Designing an antibody against ribosomal protein uL24

Bacterial uL24, a protein of the large ribosomal subunit, poses a problem of mixed chemistry. Its lysines and arginines lie among oily and polar side chains, so a binder must cover greasy surface without stranding charged groups away from water. Which side chains can do that from the loops of an antibody Fv?

Target sequence: MRTMKIKTGDRVEVLAGKDRGKSGKVIQTFPPERRVVVEGLGRLTRHLRARGNQKGQLVTFWRPVDVSNVALLCPKCGKKTRVGAKTLDTGKRVRVCKKCHETI

Starting heavy-chain and light-chain variable domains: VH: EVKLVESGGGLVQPGGSLKLSCATSGFTFSSSHMYWVRQNSEKRLEWVAFIKYDGSRKFYADIVKGRFTISRDNAKNTLYLQMSRLKSEDTAMYYCTRQATLRIGDVLIPLGLIDWGQGTLVTVSA VL: DIQMTQTTSSLSASLGDRVTISCRASQDVGYQLNWYQQKPDGTVKLLIFYIKALQSGVPSRFSGSGSGTDYSLTISNLEQEDIATYFCQQGLRFPLTFGGGTKLEIL

In silico complex, binder last:
Amino acid sequence: MRTMKIKTGDRVEVLAGKDRGKSGKVIQTFPPERRVVVEGLGRLTRHLRARGNQKGQLVTFWRPVDVSNVALLCPKCGKKTRVGAKTLDTGKRVRVCKKCHETI
Amino acid sequence: EVKLVESGGGLVQPGGSLKLSCATSGFTFSSSHMYWVRQNSEKRLEWVAFIKYDGSRKFYADIVKGRFTISRDNAKNTLYLQMSRLKSEDTAMYYCTRQATLRIGDVLIPLGLIDWGQGTLVTVSA
Amino acid sequence: DIQMTQTTSSLSASLGDRVTISCRASQDVGYQLNWYQQKPDGTVKLLIFYIKALQSGVPSRFSGSGSGTDYSLTISNLEQEDIATYFCQQGLRFPLTFGGGTKLEIL
């Protein structure tokens, strides 16, 4: 399974886990892991140790969530939806909201 | 000491084939996602292929899809790139690279291409 | 695809100078912005990941900054060993893409 239908820039709602019901923009995808990062959720800070003359660093990471645990918030109708696909007359494939049937 | 040593480059005619190898040591190869990245004569860096640490997932740049196959042998700590139907635009220095990762639960977060080999030159010329 | 642009292809500076190398992305790349150094002999090293985190062994005179579409690598107190070409790279999504590079020369 090589292609996720959720893309960077989409707004999504989390469907499960401690962040259920929260929403945000997808800021990162991990296709090999079938996971996405939702802005504002899953924030983690890791301390990278000092070494030699290099100072220690605090780096913020974002814990990804399984793509099956998010639903697209359609930019056209605003509803939580599943993502469909269609082929335009030009031969181009686009995503379609399964609730309002608009191109996403 | 981490080492990545590419080999298998050379001069080949258009339409030809080559198989690149990258021998690795100094890190746990079987836990590392690996890449091929190439640099052309204009010095532009271009991602070529990716393989997950266990070999279960592979991704290719569109320009090489269907012609190149990335593979790995975790018992031998070696990464491969089988190249077929080579074109002049495939001429480049080919680098083997390792992705740095952070484990969060059951997922590996990419941090950057931490280790690079010296490269192996592939020249495709009539 | 996300285009990474380094408009300055070559930059000259003197020892001890502070230099800034710019990188622009065609869209927001979040925290997935990395910097690499390629020495004249072809050796490539990761310098900075996640916009500003220094890789182990990288001197503190290197720093990264930026957000959204605009990013910078700054080298303070330039040293002879900093002669190299510097590349930015986005790791947000495949295809992974690199800037065209900025070659730094010391007068």

All structures and binding outcomes here are computed, and none is measured. Residues are numbered sequentially along each chain. Each design is compared with the baseline, the best design up to that point. The first baseline is the starting antibody, which cannot be placed reliably on the target.

1. Q: What happens with heavy-chain Ile109→Gly and light-chain Ser56→Tyr? A: The design is predicted to bind worse. The changes strip an oily side chain from CDR-H3 and add an aromatic ring to CDR-L2. Neither this design nor the baseline has a dependable binding mode, so contacts cannot explain the decline.

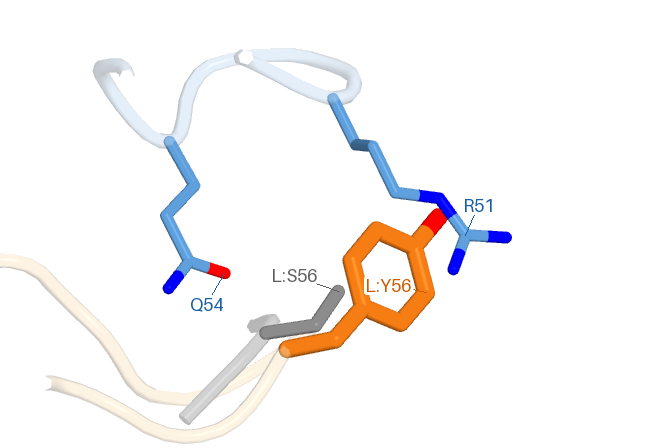
Light-chain Ser56→Tyr near target Arg51 and Gln54, with the old side chain gray, the new one orange and target residues blue. Dashes in these pictures mark polar contacts in a single prediction; a bond that most other predictions lack is treated as absent in the text.

2. Q: How do heavy-chain Ile104→Val and light-chain Leu92→Tyr fare? A: Predicted binding is about the same, and the baseline stays. Contacts do emerge: Val104 in CDR-H3 meets target Leu44, while Tyr92 in CDR-L3 rests against target Thr8, Ile27 and Gln28 and hydrogen-bonds to the Ile27 backbone. Plausible contacts alone do not guarantee a gain.

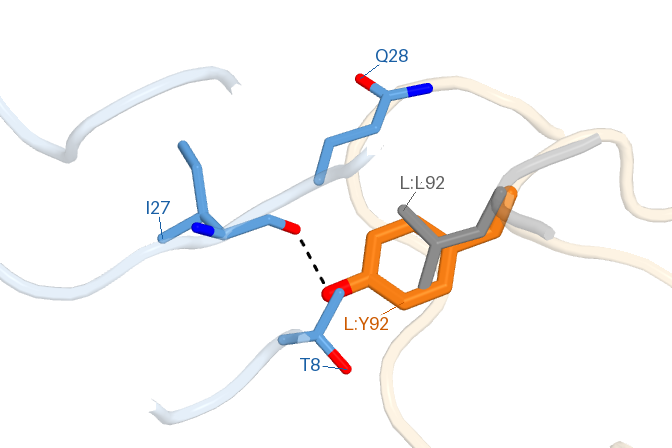
Light-chain Leu92→Tyr with target Thr8, Ile27 and Gln28.

3. Q: What about light-chain Phe49→Ile and Leu92→Lys? A: This is a poorer predicted binder. The framework loses an aromatic ring, and CDR-L3 gains a positive charge that may be unwelcome on so basic a target. That is only a guess, since the antibody's placement remains uncertain.

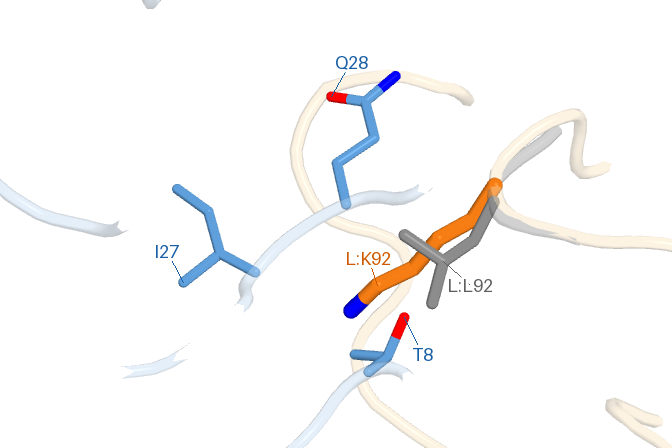
Light-chain Leu92→Lys with target Thr8, Ile27 and Gln28.

4. Q: What follows from light-chain Leu54→Phe and Ser56→Ala, both in CDR-L2? A: The design roughly matches the baseline in silico and is not kept. Where no contacts could be assigned before, Phe54 lies against target Gln54 and Gln57, with a hydrogen bond from its backbone to Gln57. Ala56 merely grazes target Gln54. This small polar patch seems to offer little.

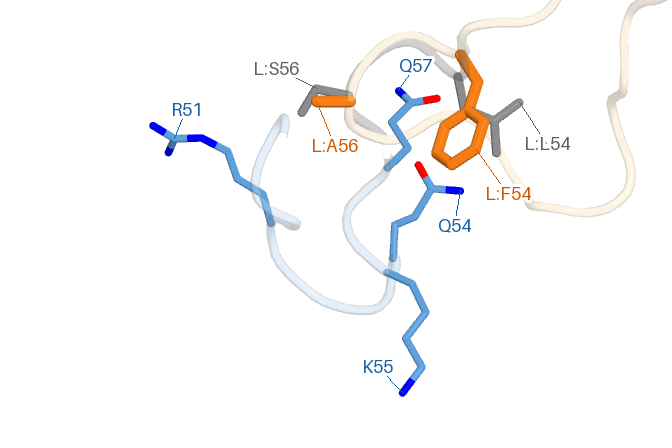
Light-chain Leu54→Phe and Ser56→Ala with target Arg51, Gln54, Lys55 and Gln57.

5. Q: How does CDR-H3 respond to heavy-chain Ile109→Tyr and Ile114→Leu? A: The design far outperforms the baseline in silico and replaces it. The antibody now has a defined position, with Tyr109 against target Gln28, Phe30, Phe61 and Pro64 and hydrogen-bonded to the Trp62 backbone. A ring with a polar tip suits this aromatic patch and its exposed backbone. Leu114 makes no lasting contact, but it could shape the loop, so the credit cannot be divided.

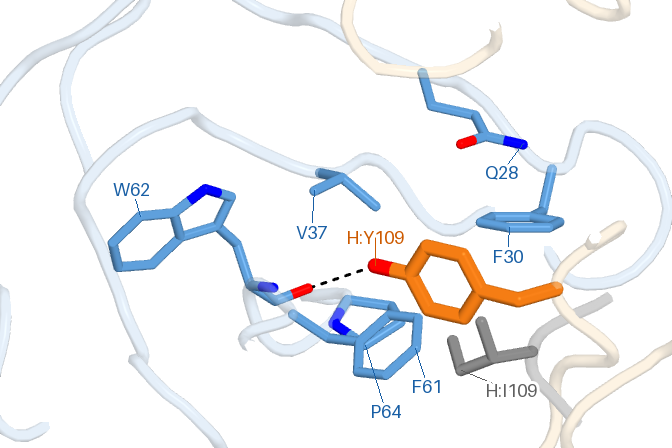
Heavy-chain Ile109→Tyr with target Gln28, Phe30, Phe61, Trp62 and Pro64.

6. Q: What comes of heavy-chain Arg103→Ile and light-chain Ala53→Gly? A: Predicted binding is far worse. In the baseline, Arg103 in CDR-H3 only brushes target Arg46, and Ala53 in CDR-L2 sits against target Val59. With the changes, the binding mode becomes uncertain. Glycine removes a methyl group and may loosen its loop, though such modest contacts hardly explain so large a fall.

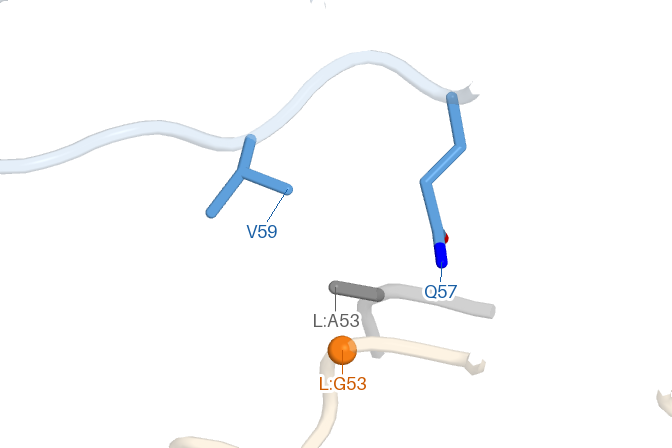
Light-chain Ala53→Gly with target Gln57 and Val59.

7. Q: And heavy-chain Arg57→Gln with light-chain Ala53→Ile? A: This design underperforms in silico. Arg57 in CDR-H2 has only a glancing contact with target Pro32 to lose, while Ala53 adjoins target Val59. Again no reliable placement results. Isoleucine may crowd a spot where alanine fits, but the heavy-chain change could equally be responsible.

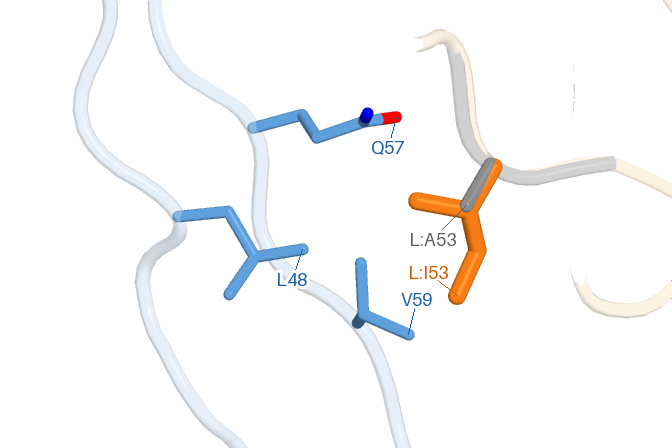
Light-chain Ala53→Ile, overlaid on the earlier design's pose, with target Leu48, Gln57 and Val59.

8. Q: What is the effect of heavy-chain Ala100→Trp and light-chain Ser56→Gly? A: The result is a better predicted binder and becomes the baseline. Ala100 in CDR-H3 makes no persistent contact, whereas Trp100 reaches target Leu48 and Ala50, nonpolar partners suited to its broad ring. Light-chain 56 stays peripheral, its faint contacts shifting from target Ala50, Arg51 and Gln54 to Gln54, Lys55 and Gln57. Heavy-chain Leu102 and Leu114 now meet target Leu48 and Ala50 respectively, and heavy-chain Asp115 forms a salt bridge with target Arg51. Light-chain Ala53 leaves target Val59. The pair of changes appears to reseat this side of the interface.

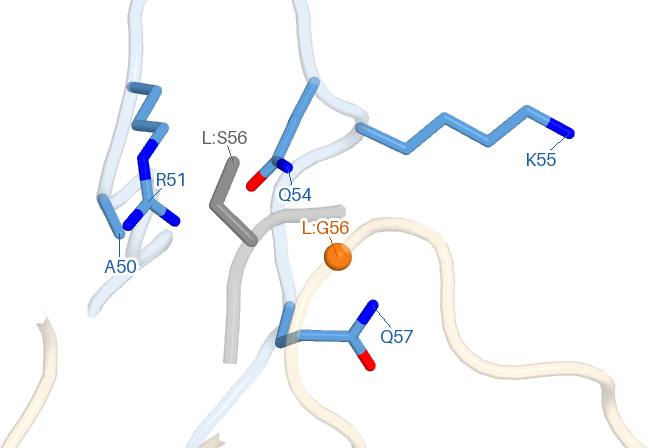
Light-chain Ser56→Gly with target Ala50, Arg51, Gln54, Lys55 and Gln57.

9. Q: Where do heavy-chain Tyr109→Arg and Leu114→Lys lead? A: The antibody is predicted to bind far worse. Arg109 keeps target Phe30 and the Trp62 backbone bond and adds a hydrogen bond to Gln28, but gives up Phe61 and Pro64. Lys114 loses target Ala50. Heavy-chain Trp100 and Leu102 also leave target Leu48, and Trp100 leaves Ala50, although heavy-chain Ile104 and Asp106 gain contact with target Arg46 and Arg35. Positive charges probably fit poorly on oily patches flanked by arginines.

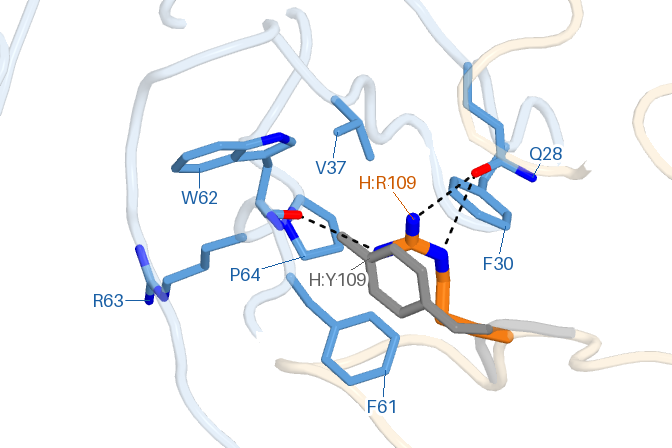
Heavy-chain Tyr109→Arg with target Gln28, Phe30, Phe61, Trp62 and Pro64.

10. Q: What do heavy-chain Arg103→Gln and light-chain Gln55→Trp do? A: They give a much poorer predicted binder, whose position on the target is unresolved. In the baseline, the Arg103 backbone hydrogen-bonds to target Arg46, and Gln55 in CDR-L2 skims target Ala50, Arg51 and Gln54. Glutamine could make the same backbone bond, so tryptophan's bulk or an altered CDR-H3 shape may be the cause.

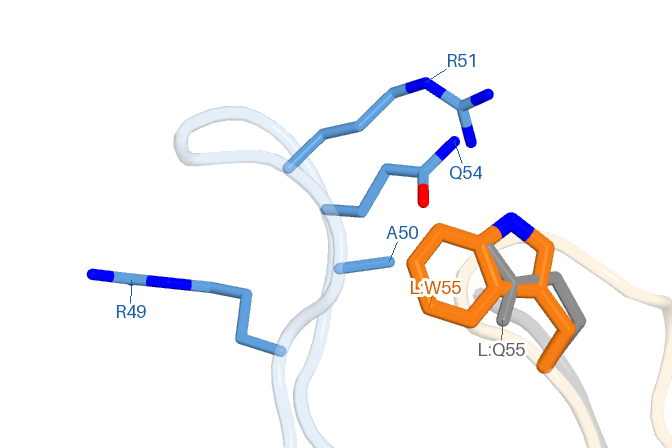
Light-chain Gln55→Trp, overlaid on the earlier design's pose, with target Arg49, Ala50, Arg51 and Gln54.

11. Q: How do heavy-chain Asp106→Ser and Tyr109→Val compare? A: The design performs about equally in silico, so the baseline stands. Asp106 in CDR-H3 contacts target Glu33 and forms a salt bridge with Arg35, while serine hardly reaches either. Val109 keeps only target Phe61, losing Phe30, Pro64 and the Trp62 backbone bond. The contacts do not explain this tolerance, but neither the salt bridge nor the tyrosine ring appears essential here.

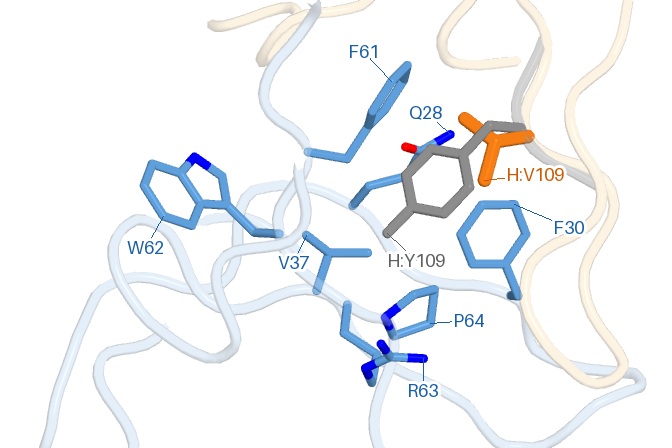
Heavy-chain Tyr109→Val with target Phe30, Phe61, Trp62 and Pro64.

12. Q: What results from heavy-chain Trp100→Tyr and light-chain Phe49→Met? A: Predicted binding becomes much worse. Tyr100 keeps target Leu48 but trades Ala50 for Arg49, hydrogen-bonding to its backbone. Met49 keeps target Leu48 and loses Val59. Heavy-chain Leu111 also leaves target Phe61, and light-chain Leu92 leaves target Gln28. The new bond apparently cannot repay the lost nonpolar coverage.

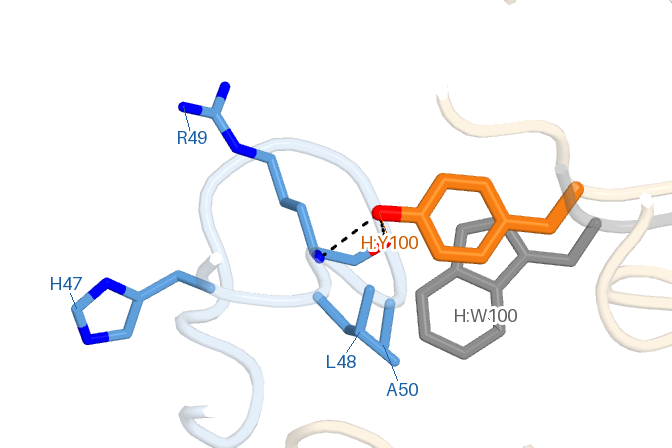
Heavy-chain Trp100→Tyr with target Leu48, Arg49 and Ala50.

13. Q: How does the antibody take light-chain Gly30→Asn and Leu54→Ile? A: It underperforms by a wide margin in silico. Gly30 in CDR-L1 is just within reach of target Ile27, whereas Asn30 presses against it and hydrogen-bonds to its backbone. Position 54 loses its backbone hydrogen bond to target Gln57, leaving a faint contact. This exchange does not explain the size of the drop, and either change might strain its loop.

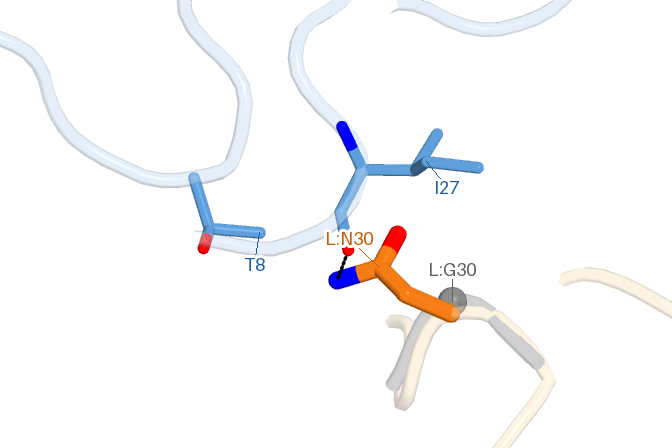
Light-chain Gly30→Asn with target Thr8 and Ile27.

14. Q: What about heavy-chain Leu114→Tyr and light-chain Gly56→Thr? A: This pair is predicted to bind worse. Leu114 rests on target Ala50, but Tyr114 finds no consistent partner. Thr56 retains only a slight touch on target Gln54, where glycine also skims Lys55 and Gln57. Both larger side chains contact less, suggesting that extra bulk sits awkwardly here.

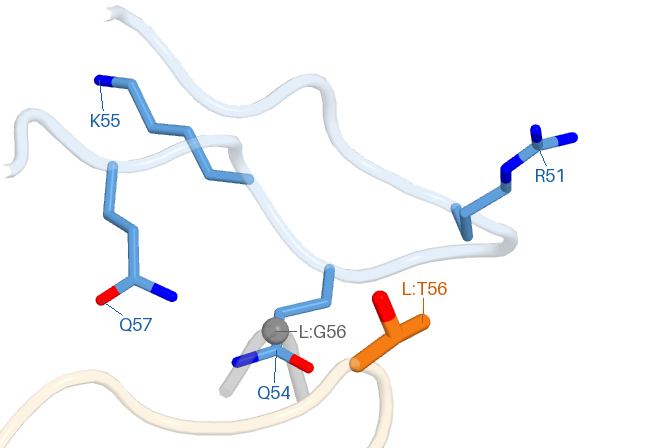
Light-chain Gly56→Thr with target Arg51, Gln54, Lys55 and Gln57.

15. Q: What happens with heavy-chain Leu102→Val and Asp106→Trp, both in CDR-H3? A: The design is predicted to bind better, and both changes enter the baseline. Val102 keeps target Leu48 and Phe61 while releasing Arg46. Trp106 gives up aspartate's contact with target Glu33 and its salt bridge to Arg35, and lies against Arg35 instead. Heavy-chain Pro110 gains target Phe30. An indole ring can pair well with arginine's flat, charged group, which may contribute, though neither change is tested alone.

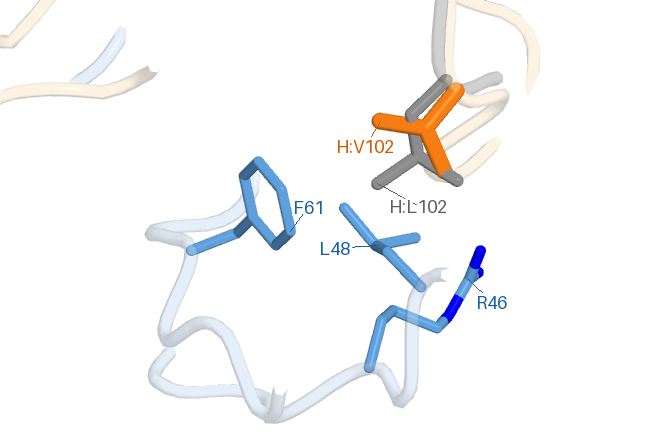
Heavy-chain Leu102→Val with target Arg46, Leu48 and Phe61.

16. Q: How do heavy-chain Leu108→Ile and Leu114→Pro fare? A: They make a poorer predicted binder. Position 108 in CDR-H3 only grazes target Phe30 either way. Pro114 keeps target Ala50 and adds a backbone hydrogen bond to Arg51. Heavy-chain Val2 and Trp100 gain target Arg51 and Arg49 respectively, and heavy-chain Arg98 bonds to the target's Ala50 backbone, but heavy-chain Pro110 loses target Phe30. Proline may constrain the loop unfavorably, since the added contacts bring no benefit.

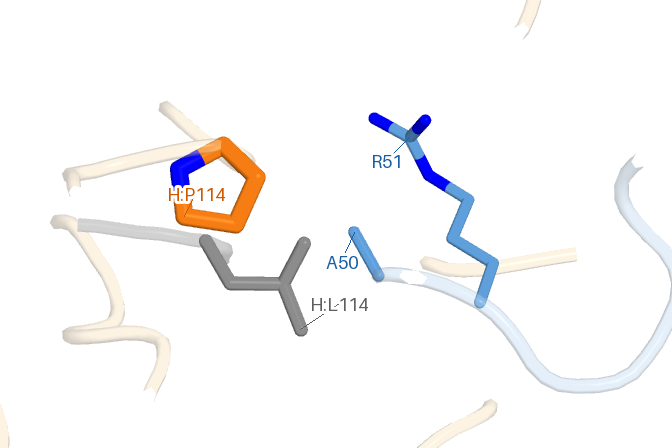
Heavy-chain Leu114→Pro with target Ala50 and Arg51.

17. Q: What follows from light-chain Gly30→Arg and Gln32→Arg, both in CDR-L1? A: The design is predicted to bind much worse. Arg30 makes fuller contact with target Ile27 than glycine does. Arg32 preserves the hydrogen bond to target Gln28 but loses the close fit against it, as does light-chain Leu92. Two long, positive side chains may crowd this edge and be repelled by the basic target.

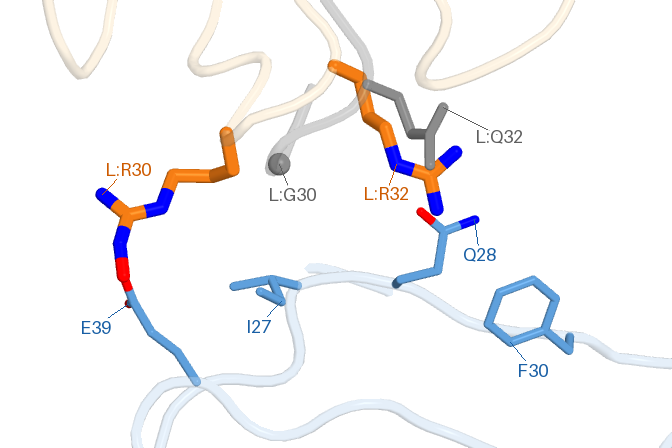
Light-chain Gly30→Arg and Gln32→Arg with target Ile27, Gln28, Phe30 and Glu39.

The best overall is design 15, a far better predicted binder than the start, with a confidently modelled interface. It carries heavy-chain Ala100→Trp, Leu102→Val, Asp106→Trp, Ile109→Tyr and Ile114→Leu, plus light-chain Ser56→Gly.

Final sequences: VH: EVKLVESGGGLVQPGGSLKLSCATSGFTFSSSHMYWVRQNSEKRLEWVAFIKYDGSRKFYADIVKGRFTISRDNAKNTLYLQMSRLKSEDTAMYYCTRQWTVRIGWVLYPLGLLDWGQGTLVTVSA VL: DIQMTQTTSSLSASLGDRVTISCRASQDVGYQLNWYQQKPDGTVKLLIFYIKALQGGVPSRFSGSGSGTDYSLTISNLEQEDIATYFCQQGLRFPLTFGGGTKLEIL

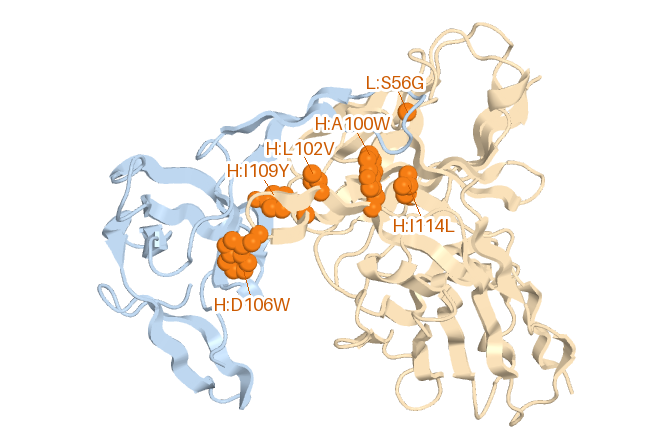
The final complex, with the target pale blue, the binder pale orange and side chains that differ from the start as orange spheres.

What does this target want from a binder? The predictions favor a largely nonpolar CDR-H3 spanning two patches. Heavy-chain Trp100, Val102, Leu111 and Leu114 cover the patch formed by target Leu48, Ala50 and Phe61, assisted by light-chain Phe49 and Tyr50, which also reach target Val59. Heavy-chain Val107, Tyr109 and Pro110 gather around target Phe30. Heavy-chain 100 and 106 are well served by tryptophan, 114 by leucine, and 109 by tyrosine, though valine is tolerated there in one pairing.

Polar partners line the rim. Heavy-chain Asp115 and light-chain Asp28 form salt bridges with target Arg51 and Lys25, while light-chain Tyr31, Gln32 and Arg93 hydrogen-bond to target Glu39, Gln28 and Thr8.

The predictions also favor keeping heavy-chain Arg103, light-chain Phe49 and small residues at light-chain 30, 53 and 56. They disfavor new positive charges at heavy-chain 109 and 114 or in CDR-L1, and trading nonpolar coverage for an extra hydrogen bond. Because every design combines two changes, these preferences for single positions remain inferences.